# Tuning a minibinder for a nucleotidyltransferase family protein

The target is a nucleotidyltransferase family protein from Betaproteobacteria.

Target sequence: METAGGIVRALPLLEPVFWVAAGDVYAPGFAFSPDDVARFAASPALAHIWLVANPPHNPGGDFGLSDAGYARNLSAHDDTPRYTFSTIALYKQAFFADCGIPPGNPAGIKAPLAPLLRRGMDNGAVTATLYAGSWVDVGTPARLAELNSGDFSL

Starting binder sequence: MEAFVERVRTKDGRVFELLSFEIPSGEVAFNPIGEDLIVSGRMMERIARALARRYRERLRALRQ

This is the structural model for those sequences.
Amino acid sequence: METAGGIVRALPLLEPVFWVAAGDVYAPGFAFSPDDVARFAASPALAHIWLVANPPHNPGGDFGLSDAGYARNLSAHDDTPRYTFSTIALYKQAFFADCGIPPGNPAGIKAPLAPLLRRGMDNGAVTATLYAGSWVDVGTPARLAELNSGDFSL
Amino acid sequence: MEAFVERVRTKDGRVFELLSFEIPSGEVAFNPIGEDLIVSGRMMERIARALARRYRERLRALRQ
């Protein structure tokens, strides 16, 4: 997943706290709650990610989760349970300050997000929620892709 | 359960393709399709309100 470059490109358009959700996943029960934003904004964390149960194509998972609600960058030898990153997350602008991509990403640098998350976890800056609802990361089911499109402006 | 696809244009020139649907609570939820959804908390609230209004409009139109 090459999403860090896209996030940094968008930073000039964003407020201090913002959502990111990948367009290639389907999570029908997930709500983008203002209460989650307020709670995260008040916390010292720089990122809050939603973790899910491991799908068949990622049985080993990505990250651990502590009892205190921190995402964990576990070593390869650690057999503590891992969960899969849903791609749904809240970030603060500061999370991306030292990532090696110039603000706004004018050069269009492509960079994976996972290494930044792991570094943030190692610094204790990433919290997480385990989301128990349905989640699918292989795109929208074919039957939903048949729906008529609407169009509007905000 | 009905679901609709909406293309939402924001004032900063970005367009998001979103799938809207009703969840059991009666609320209208949505997921991005295609482009990553990268928006401020306040913009996300505006999107959610607009999609809820659009969902109910389109559902009513289907039932006429």

Every structure here is a computed model, and every binding outcome is a prediction drawn from those models, not a measurement.

## The binder's first strand and the start of its helix

The first trial makes the change A3P, at a binder loop alanine that only grazes target L144 and L147. Would this variant be expected to bind less well than the starting design?

Yes, far less well, and no reliable bound arrangement emerges. Proline restricts the backbone and lacks an amide hydrogen, so it may disturb the entry into the first strand. The starting design remains the current lead.

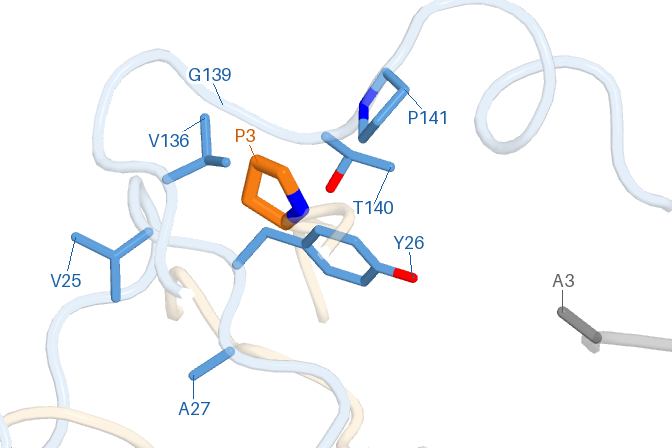
A3P is overlaid on the earlier pose near target Y26, T140 and P141, with the old side chain gray, the new one orange and target residues blue. In every panel, a dashed line is a polar contact in that particular model; the discussion ignores those that don't recur across predictions.

On the binder's first strand, E6 rests against target G150 and F152, while T10 brushes target L154. Do E6D and T10L together improve predicted affinity?

Yes, and the pair becomes the current lead. D6 retains contact with target F152, and L10 still only brushes L154. Binder K11 gains a backbone hydrogen bond with target L154, binder M43 also meets L154, and binder F21 reaches target Y26, although binder R58 loses its bond to target N148. The target's tail may be seated better, but neither change can be credited alone.

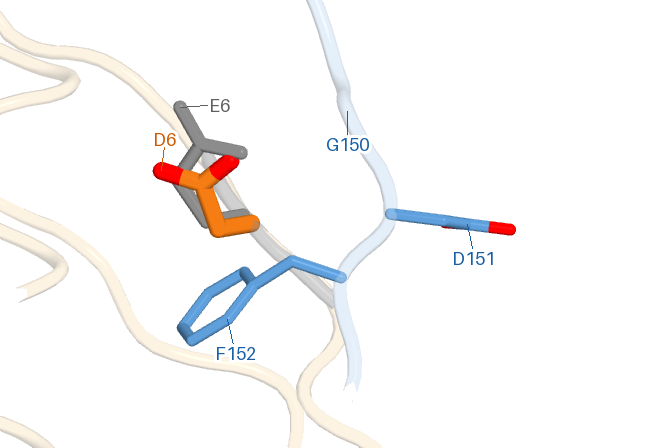
E6D is shown beside target G150, D151 and F152.

G41, at the start of the binder's helix, makes only faint contact with target V17, F18, W19 and V37. Does G41W tend to improve or spoil modelled binding?

It tends to improve it, and W41 is carried forward. The tryptophan lies against target V17 and V37 and forms a backbone hydrogen bond with V17, while binder R9 loses its side contact with target S153. The large ring probably covers a hydrophobic patch that glycine leaves open.

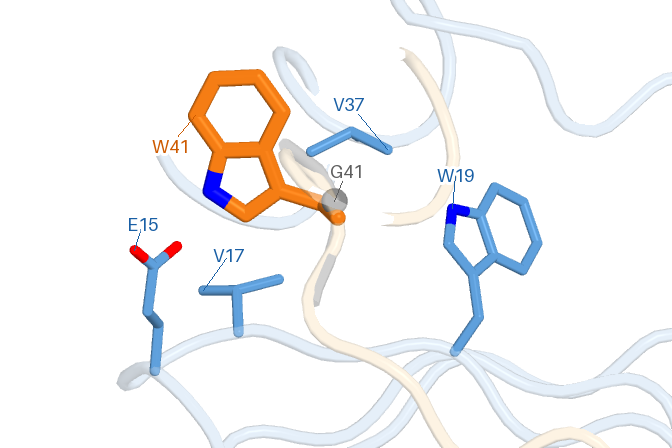
G41W is shown with target E15, V17, W19 and V37.

## Along the first strand and the loop after it

Binder F4 has no consistent contact with the target. True or false: F4S would boost predicted affinity?

False; it falls far below that of the current lead. Serine has no consistent contact either, yet the binder shifts, losing the salt bridge from its R7 to target D151 and the backbone bond from its G34 to target G23. The phenylalanine may support the binder's own fold and so position the interface indirectly.

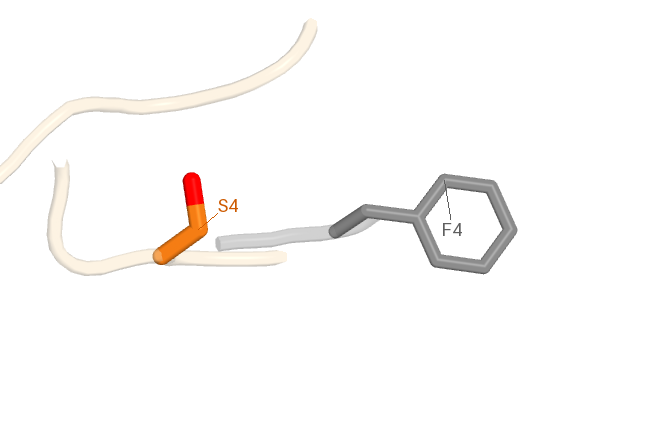
F4S is shown with the old binder overlaid on the new pose and no target residue near enough to draw.

D12, in the binder loop after the first strand, leans on target L13. Does D12F help or hurt predicted binding?

It hurts badly, leaving the binder's placement uncertain. Phenylalanine might seem a natural partner for leucine, but aspartate often stabilizes tight turns, and that role could matter more here.

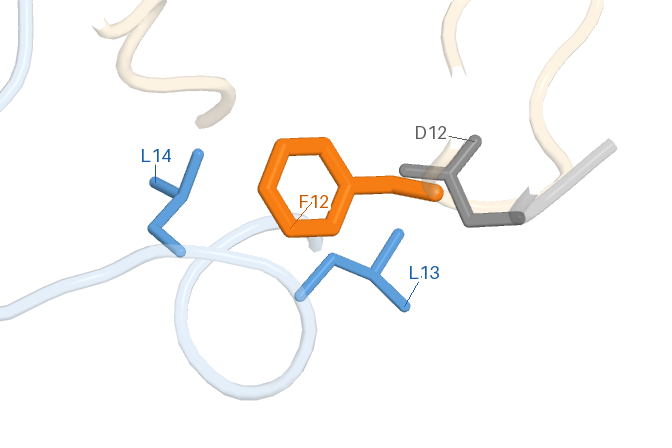
D12F is overlaid on the earlier pose beside target L13 and L14.

Next door, binder K11 lies against target L154 and shares a backbone hydrogen bond with it. Would K11W be expected to bind less well than the current lead?

Yes, much less well. W11 hardly reaches L154, and the hydrogen bond disappears. Binder R46 also loses L154, and binder G34 loses its bond to target G23, despite new contacts with target V25, G29 and S153. The bulky ring may keep the loop from closing against the target's tail.

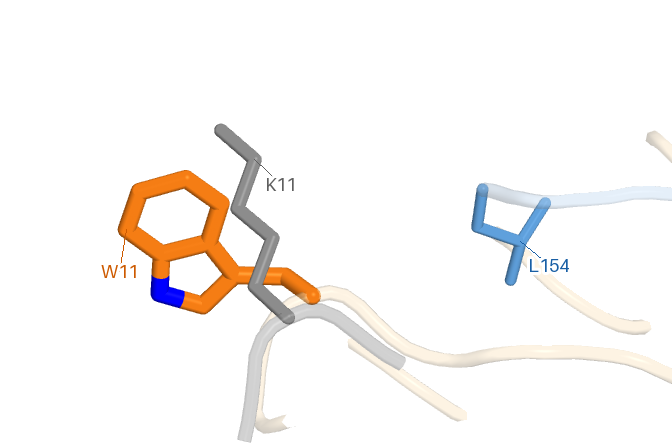
K11W is shown next to target L154.

In the current lead, binder V5 skims target L144 and the stretch from L147 to G150. Is V5Q likely to improve or spoil binding in the model?

It spoils it. Q5 makes a backbone hydrogen bond with target G150, and binder R9 and I23 gain contacts with target S153 and G29, so the contacts do not explain the drop. Valine's preference for strands is one possible reason.

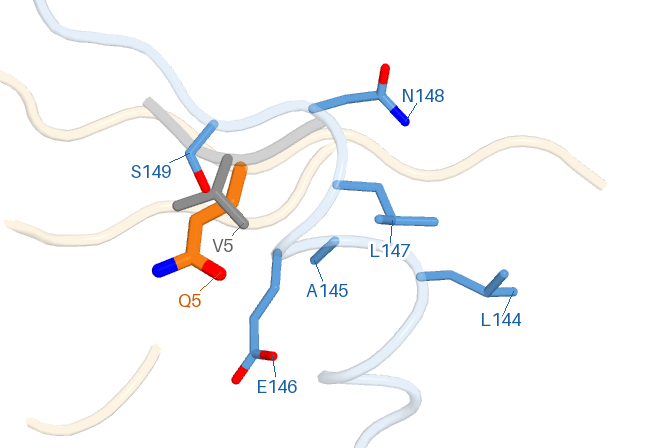
V5Q is shown along target residues L144 to S149.

## Around the binder's third and fourth strands

Binder L37 pairs its backbone with target A21, and binder M44 nestles against target W19 and F32. True or false: L37M with M44L would raise predicted affinity?

False; it drops sharply, and the model finds no convincing complex. Both changes preserve hydrophobic character, which suggests that shape matters, though either could be responsible.

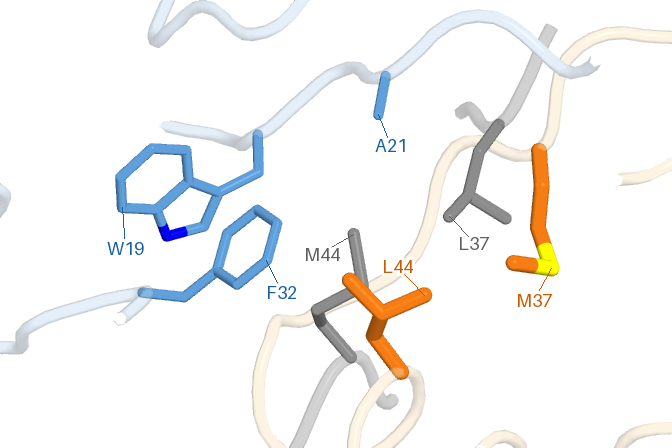
L37M and M44L are shown with target W19, A21 and F32.

A29, on the binder's third strand, sits at the edge of contact with target P28 and F30. Does A29R help or hurt in the prediction?

It helps, and R29 joins the current lead. The arginine hydrogen-bonds to the backbone of target G29 and lies along target G29 and A31. Elsewhere, contact with target S149 is gained and contacts from binder N31 and I38 to target Y26 and F18 are lost. A long hydrogen-bond donor seems to suit a loop that alanine can scarcely reach.

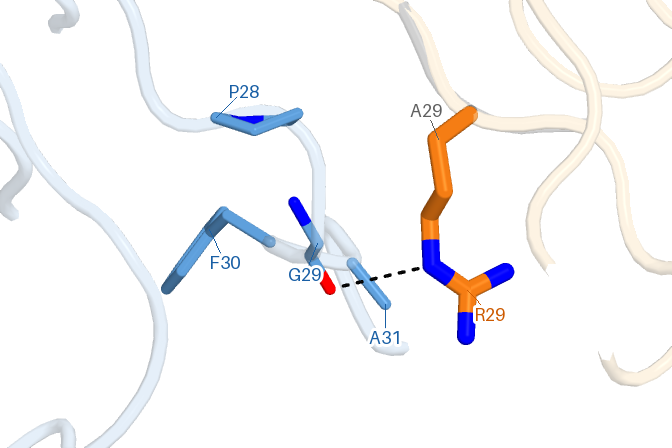
A29R is shown beside target P28, G29, F30 and A31.

Binder I33 occupies a loop and only lightly touches target G23 and T140. Would I33R be predicted to bind less well than the current lead?

Yes, by a wide margin, with no dependable pose. Such faint contacts do not account for the loss; perhaps isoleucine helps organize the binder's loop in a way that charged, flexible arginine cannot.

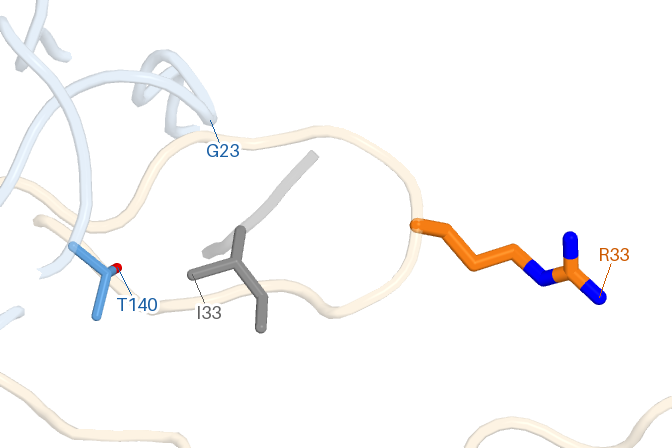
I33R is overlaid on the earlier pose near target G23 and T140.

S40, on the binder's fourth strand, sits against target E15 and hydrogen-bonds to its backbone. Does S40M improve computed affinity?

No, it drops steeply, and the binder can no longer be placed with confidence. Methionine has no hydroxyl to offer that backbone, and it probably needs more room than this site provides.

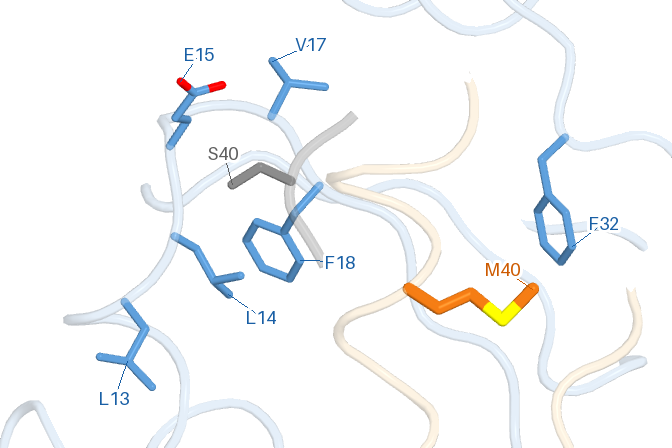
S40M is overlaid on the earlier pose among target L14, E15, V17 and F18.

## The binder's helix and the strands around it

In the binder's helix, M43 meets target L154, and M44 meets target W19 and F32. Do M43W and M44F together tend to improve or spoil predicted binding?

They spoil it severely, and no trustworthy complex results. Rigid rings may fit poorly where flexible methionines can adapt, but the trial cannot separate the two changes.

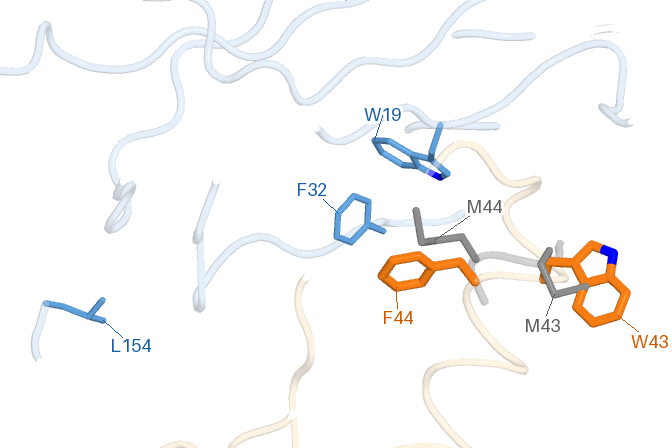
M43W and M44F are shown with target W19, F32 and L154.

M44A alone shortens the binder side chain that lies against target W19 and F32. True or false: this would boost modelled affinity?

False; it goes down. Alanine scarcely reaches either ring, although binder L37 now meets target F32, and binder R9 and L10 gain contacts with target S153 and L154. Lost hydrophobic contact is the likely cost. Leucine and phenylalanine appear here only in paired changes, but those results also fit a preference for methionine's length and flexibility.

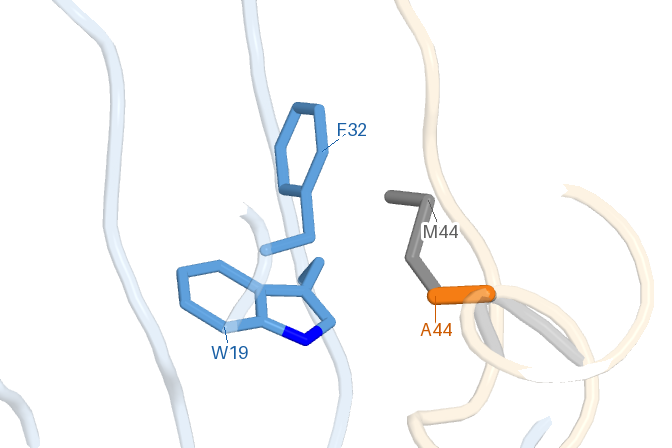
M44A is shown beside target W19 and F32.

Binder R14 rests on target L13, and binder M43 on target L154. Does combining R14Q and M43Y help or hurt predicted binding?

It hurts greatly. Both new residues keep those partners, and binder R42 adds contact with target E15, but binder K11 loses its hold on target L154, hydrogen bond included, and binder V5 loses target S149. Tyrosine may crowd the target's tail, though the loss of arginine could also matter.

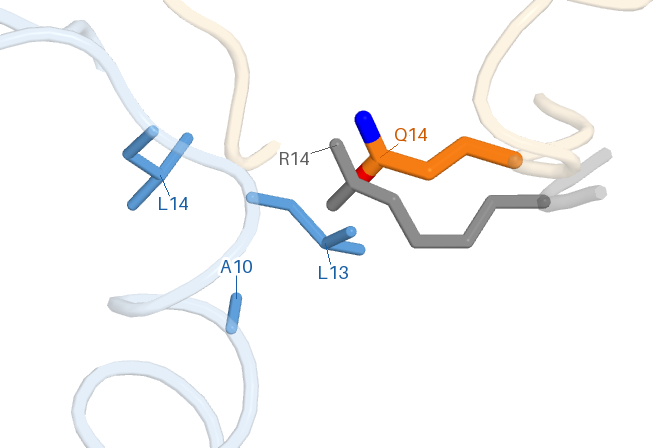
R14Q is shown with target A10, L13 and L14.

Binder P32 fits against target A21 and G23, while binder A50 touches target F152. Would the variant with P32I and A50E be expected to bind less well than the current lead?

Yes, far less well. I32 keeps target G23 but loses A21, and E50 still touches F152. Hydrogen bonds to target D24 appear, but binder R7 loses its salt bridge to target D151 and binder R29 its bond to target G29. Removing proline's rigidity or placing a charge beside an aromatic ring could each unsettle the interface.

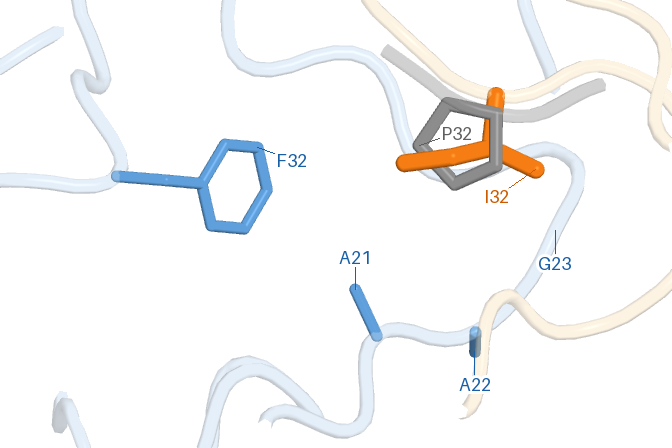
P32I is shown near target A21, A22, G23 and F32.

Binder F30 presses on target F32, and binder L51 on target F152. Do F30M and L51F improve predicted affinity?

No, it falls a long way. M30 barely reaches target F32, while F51 stays on F152. Binder R9 and L10 gain contacts along the target's tail, but binder K11 loses its bond to target L154, and binder M43 and N31 lose packing against target L154 and A27. The cause may be a missing ring at position 30, extra bulk at 51, or both.

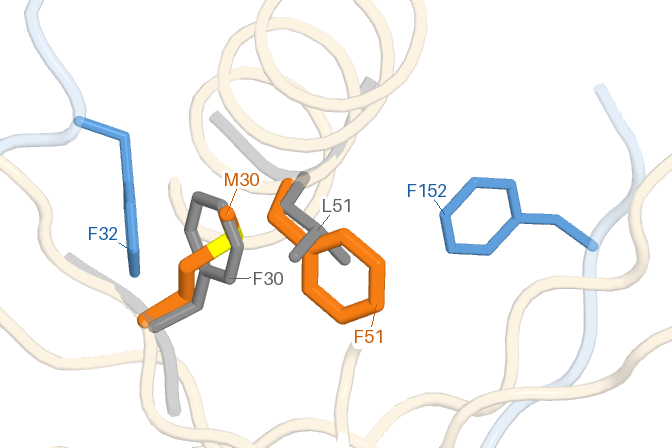
F30M and L51F are shown with target F32 and F152.

I38, on the binder's fourth strand, tucks among target I7, L14 and V20. Does I38S tend to improve or spoil modelled binding?

It spoils it badly, leaving no well-defined bound pose. Small, polar serine probably cannot fill this hydrophobic site.

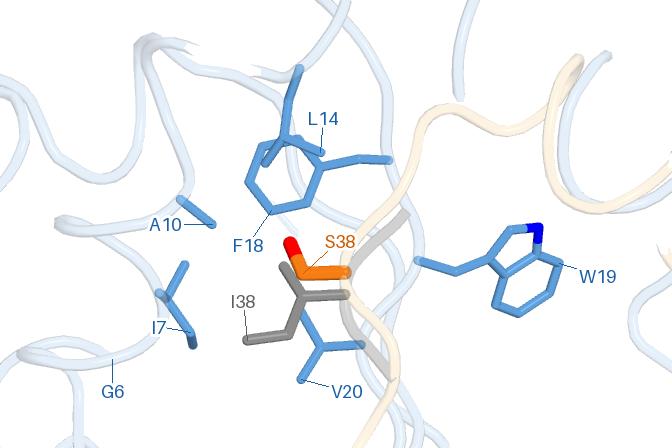
I38S is overlaid on the earlier pose among target I7, L14, F18 and V20.

## What this target wants from a binder

The best design of the series carries E6D, T10L, A29R and G41W, and its predicted binding is far better than that of the start.

Final binder sequence: MEAFVDRVRLKDGRVFELLSFEIPSGEVRFNPIGEDLIVSWRMMERIARALARRYRERLRALRQ

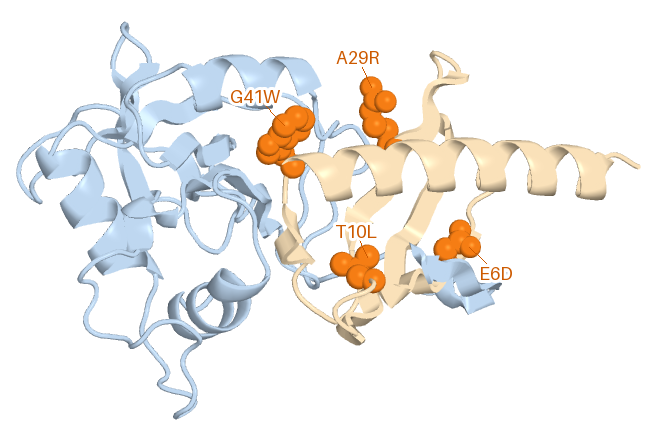
The whole final complex is shown with the target pale blue, the binder pale orange and side chains that differ from the start as orange spheres.

The predictions favor backbone pairing along two target strands: binder V5, R7, R9 and K11 follow the target's tail from N148 to L154, while binder L37, V39 and W41 follow target A21, W19 and V17. Salt bridges from binder R7 to target D151 and from binder R42 to target E15 accompany this pairing.

They also favor well-fitted hydrophobic side chains: isoleucine at binder position 38 for target I7, L14 and V20, tryptophan at 41 for target V17 and V37, and methionine at 44 for target W19 and F32. Where the target offers backbone, hydrogen-bond donors of suitable length do well, namely long arginine at binder position 29 and short serine at 40. Binder D6 and L10 are favored as a pair, and the case for keeping binder R14, F30, P32, L37, M43, A50 and L51 likewise rests on paired changes.

The predictions argue against aromatic residues at binder positions 11 and 12, methionine at 40, and trimming the side chains at 38 or 44. They also favor keeping binder A3, F4, V5 and I33, where little or no direct contact proves a poor sign that a residue is free to change.